The target is an ArsR family transcriptional regulator from Gammaproteobacteria: MPMSIAPEKLFRLLSDSTRLRSVLLLRAEGRLCVCELTHALEVSQPKISRHLAQLRDAGLVTDERRGQWVHYRLADGLPDWVRRVIEAVGEGTGVPWKAAQQRLGGMPNRPSLS

The starting design is a 74-residue minibinder: NSHLSKKAQRKLRKAKRREIKLGFKALVIAVTGKGFPIEEDKDDVDNDELRLMEIALEAMAKILGEVLRARAAQ

This is the structural model for those sequences.
């Protein structure tokens, strides 16, 4: 099972604000759908969907259809170094993913909570 | 500062982006023994994007450096 991500690919993925914050939110929340990420990040649904597809195609996230919604989560079995990089980026100052997490907490009718 | 021309500011940001990408390429070569071409997005880059790239590079350098040191100790 191909579980590795090339370092240059990971760097490219994490060098975009929307993708970086999506990864950090998924790590913190476990599982989210596109609408939740759209709400939390204040980014259009088509843009979020394109970024999630890139993350999925690289093996960083996986998707699962649950009813009418597609939910995303970080891939199981990510190499330790990849997980540690994500943790280190999340501890960095100046990445505004915590504000997005707060907006998510106030979202009505969240699909992932059902 | 705020009095630099917009053209000069773009040039400085693009130069910094290239410096970051070159530093990352050197890291990857150290870890894998292989280089890769540096592809440039044609878009301008703003300071927020540069900061995210620096954060990503720093995190990757820290973690991959630990992997390299662990391999050398074996």
């Amino acid at each position: 099972m191909p579980m590795s991500i090339a370092p240059e690919k990971l760097f490219r993925l994490l060098s975009d604000s929307t993708r970086l914050r999506s990864v950090l939110l998924l790590r913190a929340e476990g599982r989210l759908c596109v609408c939740e990420l759209t709400h939390a990040l204040e980014v259009s649904q088509p843009k979020i969907s394109r970024h999630l597809a890139q993350l999925r195609d690289a093996g960083l996230v996986t998707d699962e259809r649950r009813g009418q919604w597609v939910h995303y989560r970080l891939a199981d079995g990510l190499p330790d170094w990849v997980r540690r990089v994500i943790e280190a980026v999340g501890e960095g100052t100046g990445v505004p993913w915590k504000a997005a997490q707060q907006r998510l907490g106030g979202m009505p009718n969240r699909p992932s909570l059902s | 500062n705020s009095h630099l021309s917009k053209k000069a500011q773009r040039k400085l940001r693009k130069a910094k982006r290239r410096e970051i990408k070159l530093g990352f390429k050197a890291l990857v070569i150290a870890v894998t023994g292989k280089g890769f071409p540096i592809e440039e997005d044609k878009d301008d880059v703003d300071n927020d994007e540069l900061r995210l790239m620096e954060i990503a590079l720093e995190a990757m350098a820290k973690i991959l450096g630990e992997v390299l040191r662990a391999r050398a100790a074996q």

The site is mostly helical. The target offers hydrophobic side chains, including Phe11, Leu20, Trp81, Val85 and Val89, alongside charged ones such as Glu8, Asp16, Arg21 and Arg84. At the start, the binder's first helix rests Phe24 on the target's Phe11. Its second helix contributes Leu52, Ile55, Ala59, Met60, Ile63 and Leu64, with a salt bridge from Glu66 to the target's Arg84. All structures and changes in binding described here are predictions, not measurements. Each variant alters the binder and is compared with the working design, the best one so far.

Predicted binding strength for the arginine 51 to lysine variant is about level with the starting design. Neither side chain at this second-helix position keeps a lasting contact with the target, and both are positively charged, so the interface probably registers little difference. Arginine stays.

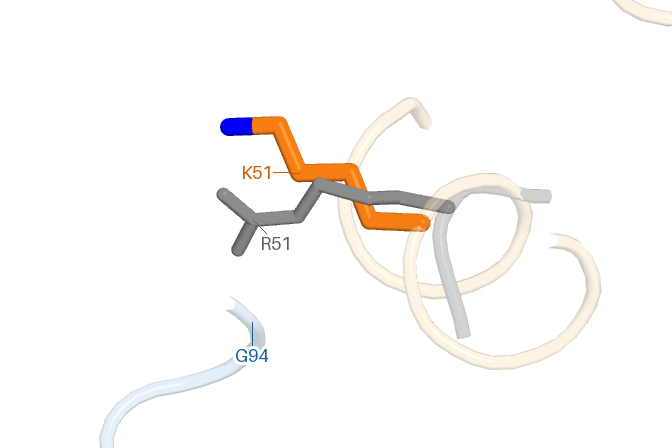
Arginine 51 to lysine near the target's Gly94, with the old side chain gray, the new one orange and target residues blue. Each close-up shows one of several predicted models, with close polar atoms joined by dashes; some don't hold up in repeat predictions, and the text doesn't count them.

Introducing isoleucine 20 to alanine into the first helix sharply decreases predicted affinity. Ile20 has no persistent target contact, yet the alanine variant cannot be placed reliably on the target. The contacts do not explain this; one possibility is that the larger side chain supports the binder's own fold.

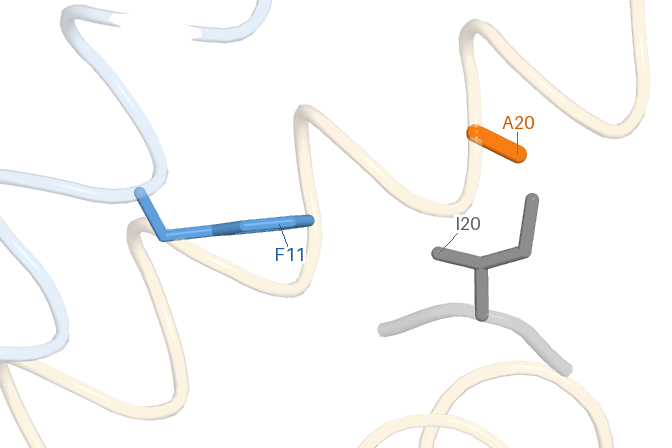
Isoleucine 20 to alanine, overlaid on the earlier design's pose, with the target's Phe11.

The leucine 52 to glutamate variant is expected to bind less avidly than the working design. From the second helix, leucine lies against the target's Leu20. Glutamate keeps that contact, reaches the target's Thr93 and Pro96, forms a salt bridge with Arg21 and hydrogen-bonds to the backbone of Trp97. The binder's Ile55 meanwhile shifts from the target's Val89 to Gly92. The new polar bonds may not repay the cost of stripping water from a charge in partly hydrophobic surroundings.

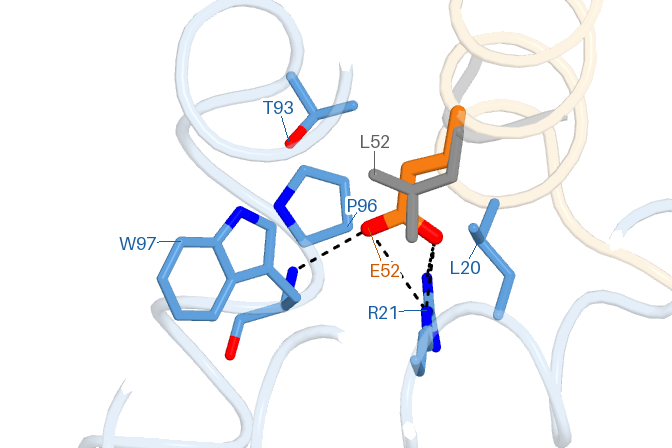
Leucine 52 to glutamate, with the old binder overlaid on the new pose, among the target's Leu20, Arg21, Thr93, Pro96 and Trp97.

With phenylalanine 24 to arginine, computed binding is far down against the working design. This first-helix ring normally meets the target's Phe11, and with arginine no dependable arrangement of the complex emerges. A flexible, charged side chain is probably a poor replacement for ring-to-ring packing.

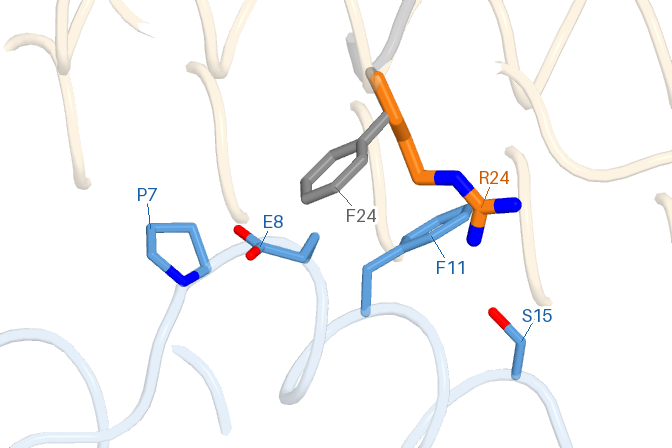
Phenylalanine 24 to arginine, overlaid on the earlier design's pose, with the target's Pro7, Glu8, Phe11 and Ser15.

Modelled binding strength for the methionine 53 to tryptophan variant is lower than for the working design. Methionine, on the second helix, only grazes the target's Ser15, whereas tryptophan presses against it and hydrogen-bonds to its backbone. These added contacts do not account for the loss, although the rigid ring may be hard to accommodate.

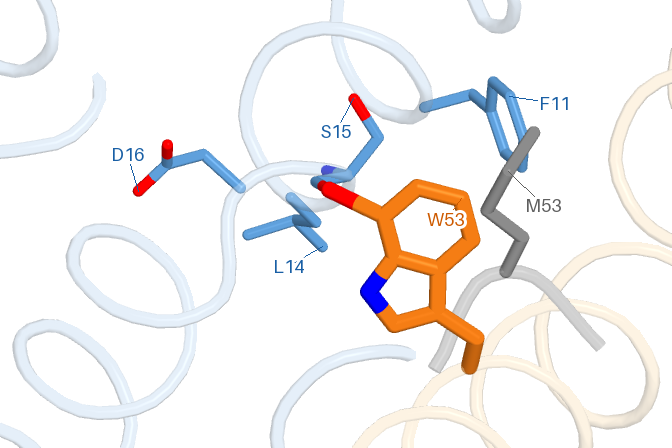
Methionine 53 to tryptophan beside the target's Phe11, Leu14, Ser15 and Asp16.

Introducing methionine 60 to serine into the second helix increases predicted affinity. Methionine touches the target's Leu10, Phe11 and Val85, while serine retains only Phe11. Elsewhere, however, the binder's Val28 and Thr32 now reach the target's Pro7, and the binder's Lys34 meets the target's Glu8. A smaller side chain may let the two proteins settle together over a wider surface. This variant becomes the working design.

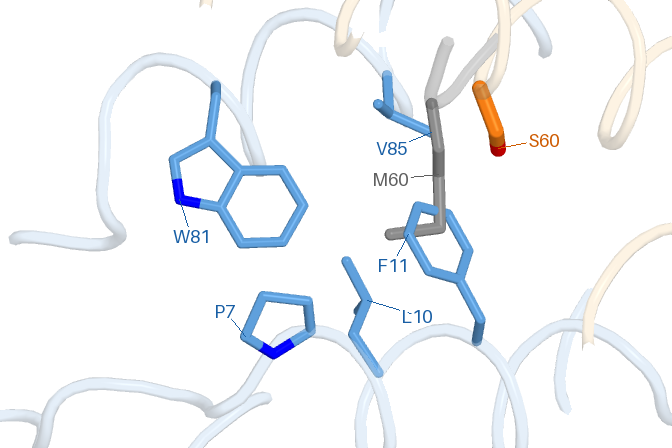
Methionine 60 to serine with the target's Pro7, Leu10, Phe11, Trp81 and Val85.

The lysine 34 to arginine variant is expected to bind much as the working design does. In the binder's loop, lysine leans on the target's Glu8, and arginine turns that contact into a salt bridge. Both put a positive charge beside the acid, which may be why the exchange matters little. Lysine is kept.

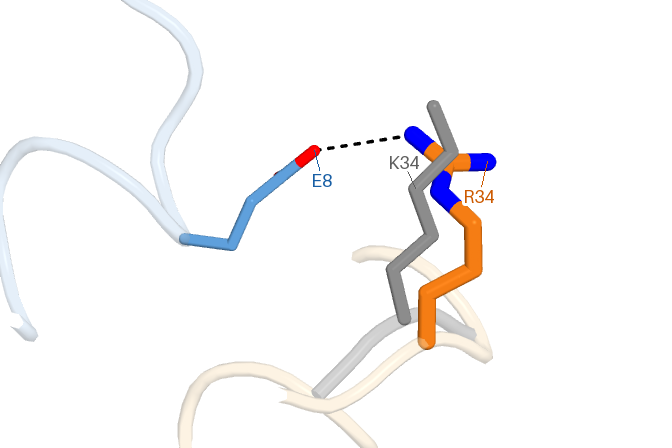
Lysine 34 to arginine next to the target's Glu8.

With lysine 21 to asparagine on the first helix, predicted binding is down. Lysine lies along the target's Ser15, which the shorter asparagine scarcely reaches. The binder's Arg17 and Met53 pick up contacts with that serine, but its loop suffers: Lys34 and Phe36 leave the target's Glu8 and Phe11, respectively, and the binder's Glu39 loses its salt bridge to the target's Arg19. The effect thus seems to spread beyond the substituted position.

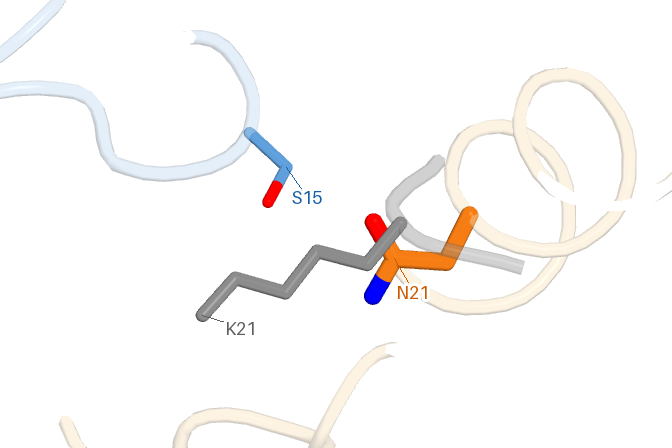
Lysine 21 to asparagine beside the target's Ser15.

Computed binding strength for the methionine 53 to glutamine variant is far lower than for the working design, where methionine now rests on the target's Ser17. Glutamine instead hydrogen-bonds to the backbone of the target's Ser15, while the binder's Lys34, Phe36 and Ala56 lose their respective contacts with the target's Glu8, Phe11 and Val89. Tryptophan also bonds to that backbone and also fares worse, suggesting that methionine's flexible, nonpolar fit is worth more than the hydrogen bond.

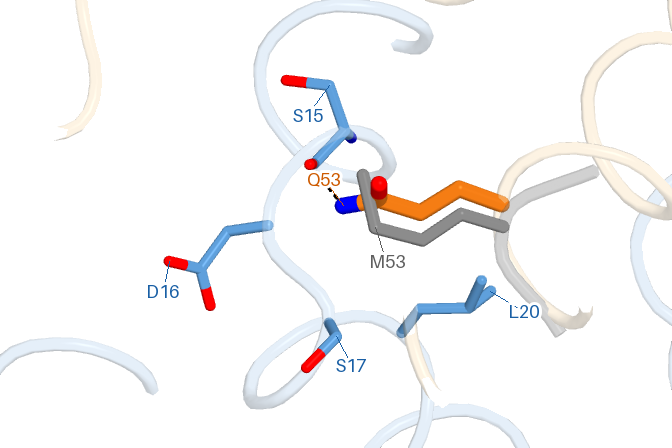
Methionine 53 to glutamine with the target's Ser15, Asp16, Ser17 and Leu20.

Introducing leucine 52 to tyrosine decreases predicted affinity. In the working design, leucine nestles among the target's Leu20, Arg21, Leu24, Val95, Pro96 and Trp97. Tyrosine keeps Arg21 and Trp97 and hydrogen-bonds to the Pro96 backbone, but gives up the target's leucines. Although the binder's Ile55 gains the target's Thr93, the binder's Val28 and Lys34 separate from the target's Pro7 and Glu8. The long, flat ring probably suits this pocket less well.

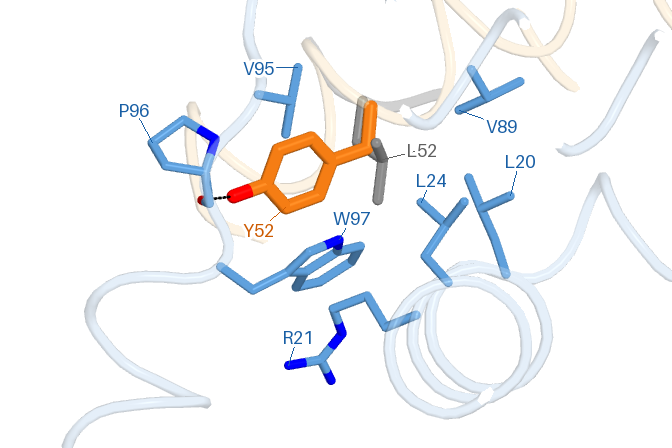
Leucine 52 to tyrosine amid the target's Leu20, Arg21, Leu24, Pro96 and Trp97.

The aspartate 48 to methionine variant is expected to bind much less avidly than the working design. Either residue touches the target's Pro96 from the second helix, so the local contact does not explain the drop. The binder's Met53 gains the target's Ser15, but the binder's Val28, Thr32 and Lys34 release the target's Pro7 and Glu8. Aspartate may help set the helix's position.

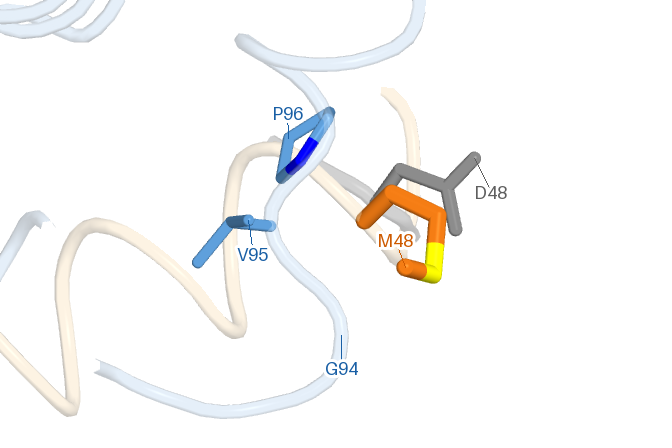
Aspartate 48 to methionine near the target's Gly94, Val95 and Pro96.

With lysine 21 to glutamine, modelled binding is down against the working design. Glutamine only brushes the target's Ser15, where lysine makes a firmer contact, and the binder's Val28 and Lys34 lose the target's Pro7 and Glu8. Since both neutral amides fall short, lysine's reach, its charge or both probably matter here.

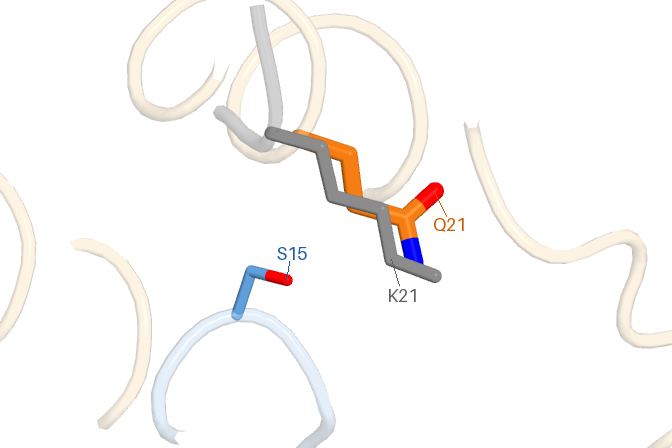
Lysine 21 to glutamine beside the target's Ser15.

Predicted binding strength for the aspartate 41 to lysine variant is lower than for the working design. This loop aspartate sits near the target's Asp16, and lysine replaces the like-charge pairing with a salt bridge. The binder's Met53 also gains the target's Ser15. However, the binder's Glu39 loses its salt bridge to the target's Arg12, and the binder's Val28 and Lys34 leave the target's Pro7 and Glu8. Relieving one repulsion apparently costs more elsewhere.

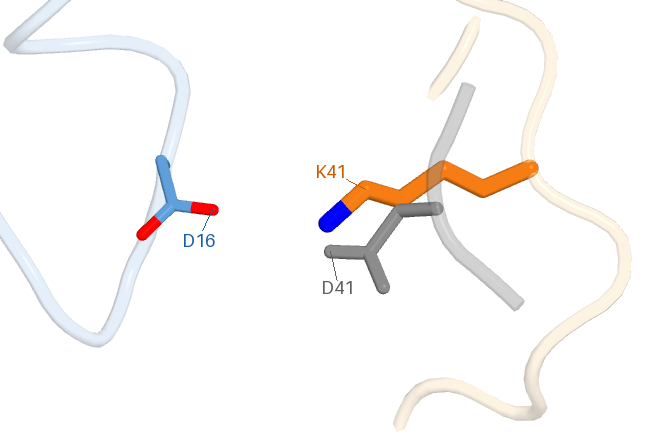
Aspartate 41 to lysine next to the target's Asp16.

Introducing leucine 52 to serine decreases computed affinity. Where leucine fills the pocket around the target's Leu20, Leu24 and Trp97, serine merely skims Leu20, Val89 and Thr93. The binder's Thr32 slides from the target's Pro7 to Glu8, and the binder's Val28 and Lys34 lose their hold on that pair. Taken with glutamate and tyrosine, this suggests that the pocket prefers a medium-sized aliphatic side chain.

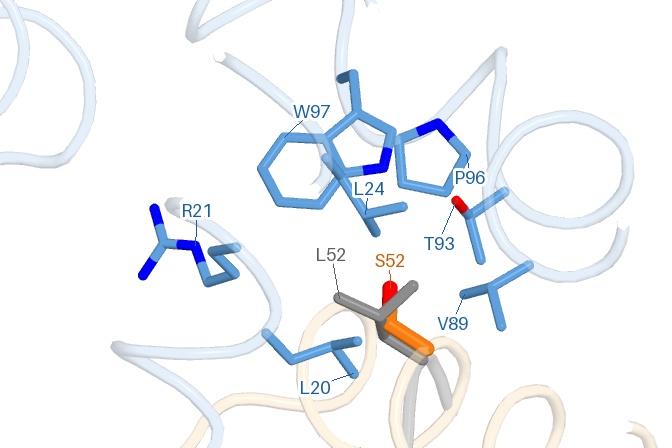
Leucine 52 to serine with the target's Leu20, Leu24, Val89, Thr93 and Trp97.

The leucine 64 to methionine variant is expected to bind more avidly than the working design. Leucine at this second-helix position now touches only the target's Phe11, whereas methionine spans Phe11 and Trp81. The binder's Ala59 gains the target's Val89, though the binder's Lys34 loses the target's Glu8. An unbranched, flexible chain plausibly fits both aromatic rings more easily. Met64 joins Ser60 in the working design.

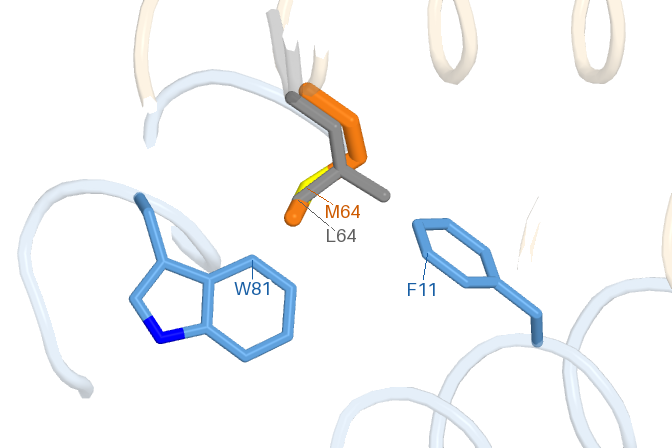
Leucine 64 to methionine with the target's Phe11 and Trp81.

With lysine 62 to arginine on the second helix, predicted binding is essentially flat. Lysine has no stable target partner, and arginine only just reaches the target's Ala88. Such a glancing contact, with the charge unchanged, probably adds little, and lysine remains.

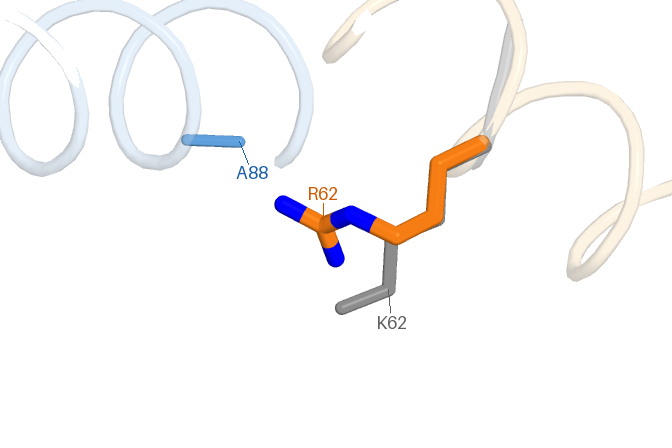
Lysine 62 to arginine near the target's Ala88.

Modelled binding strength for the valine 28 to alanine variant is higher than for the working design. From the first helix, valine contacts the target's Glu8 and Phe11, and alanine only Glu8. The binder's Phe24, Val31 and Lys34 gain the target's Leu14, Pro7 and Glu8, respectively, while the binder's Lys21, Phe36 and Ala59 lose the target's Ser15, Glu8 and Val89. Less bulk may seat the helix better, and alanine's greater helix preference may also help. The substitution is carried forward.

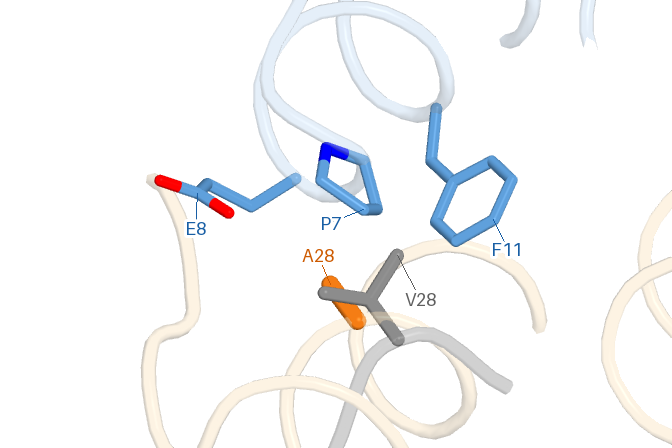
Valine 28 to alanine with the target's Pro7, Glu8 and Phe11.

Introducing serine 60 to threonine leaves predicted affinity about unchanged. Threonine keeps serine's contact with the target's Phe11 and adds Val85. The binder's Ala28 and Val31 also reach that phenylalanine, but the target's Val89 simply trades the binder's Ile55 for Ala59, and the binder's Ile63 leaves the target's Trp81. Gains and losses appear to cancel, so serine stays.

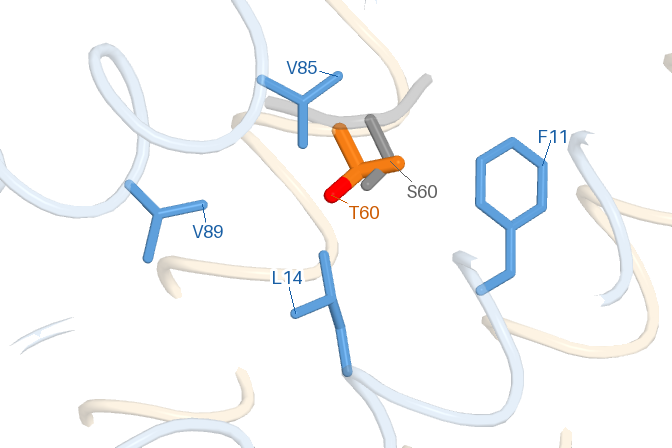
Serine 60 to threonine with the target's Phe11, Leu14, Val85 and Val89.

The best design overall carries methionine 60 to serine, leucine 64 to methionine and valine 28 to alanine. Its interface is modelled with confidence, and it is predicted to bind far better than the start. Its sequence is: NSHLSKKAQRKLRKAKRREIKLGFKALAIAVTGKGFPIEEDKDDVDNDELRLMEIALEASAKIMGEVLRARAAQ

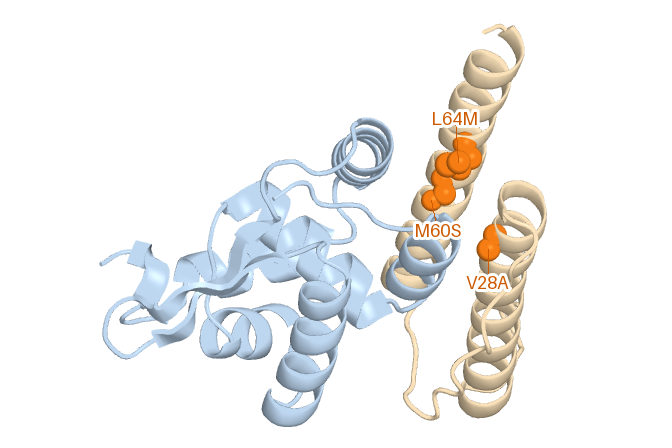
The whole final complex, with the target pale blue, the binder pale orange and side chains that differ from the start as orange spheres.

For this target, the predictions favor a hydrophobic center with carefully sized side chains. The binder's aromatic Phe24 and flexible Met64 engage the target's Phe11, with the methionine also reaching the target's Trp81. The binder's Leu52 fills the pocket by the target's Leu20 and Leu24, while the binder's Ile55, Ala56 and Ile63 cover the target's Val89 and Val85. Small residues are favored at binder positions 28 and 60: alanine at the first, serine or threonine at the second. Around this center, the binder's Lys34, Asp43, Glu49 and Glu66 pair with the target's Glu8, Lys47, Arg21 and Arg84, respectively, and the binder's Glu39 bridges the target's Arg12 and Arg19.

The predictions also favor keeping the binder's Ile20, Lys21, Asp41, Asp48 and Met53, however modest their contacts look, while lysine and arginine serve about equally at 34, 51 and 62. They argue against burying a charge at 24 or 52, putting a ring or a small polar group at 52, and accepting a new hydrogen bond or salt bridge at the expense of packing across the rest of the interface.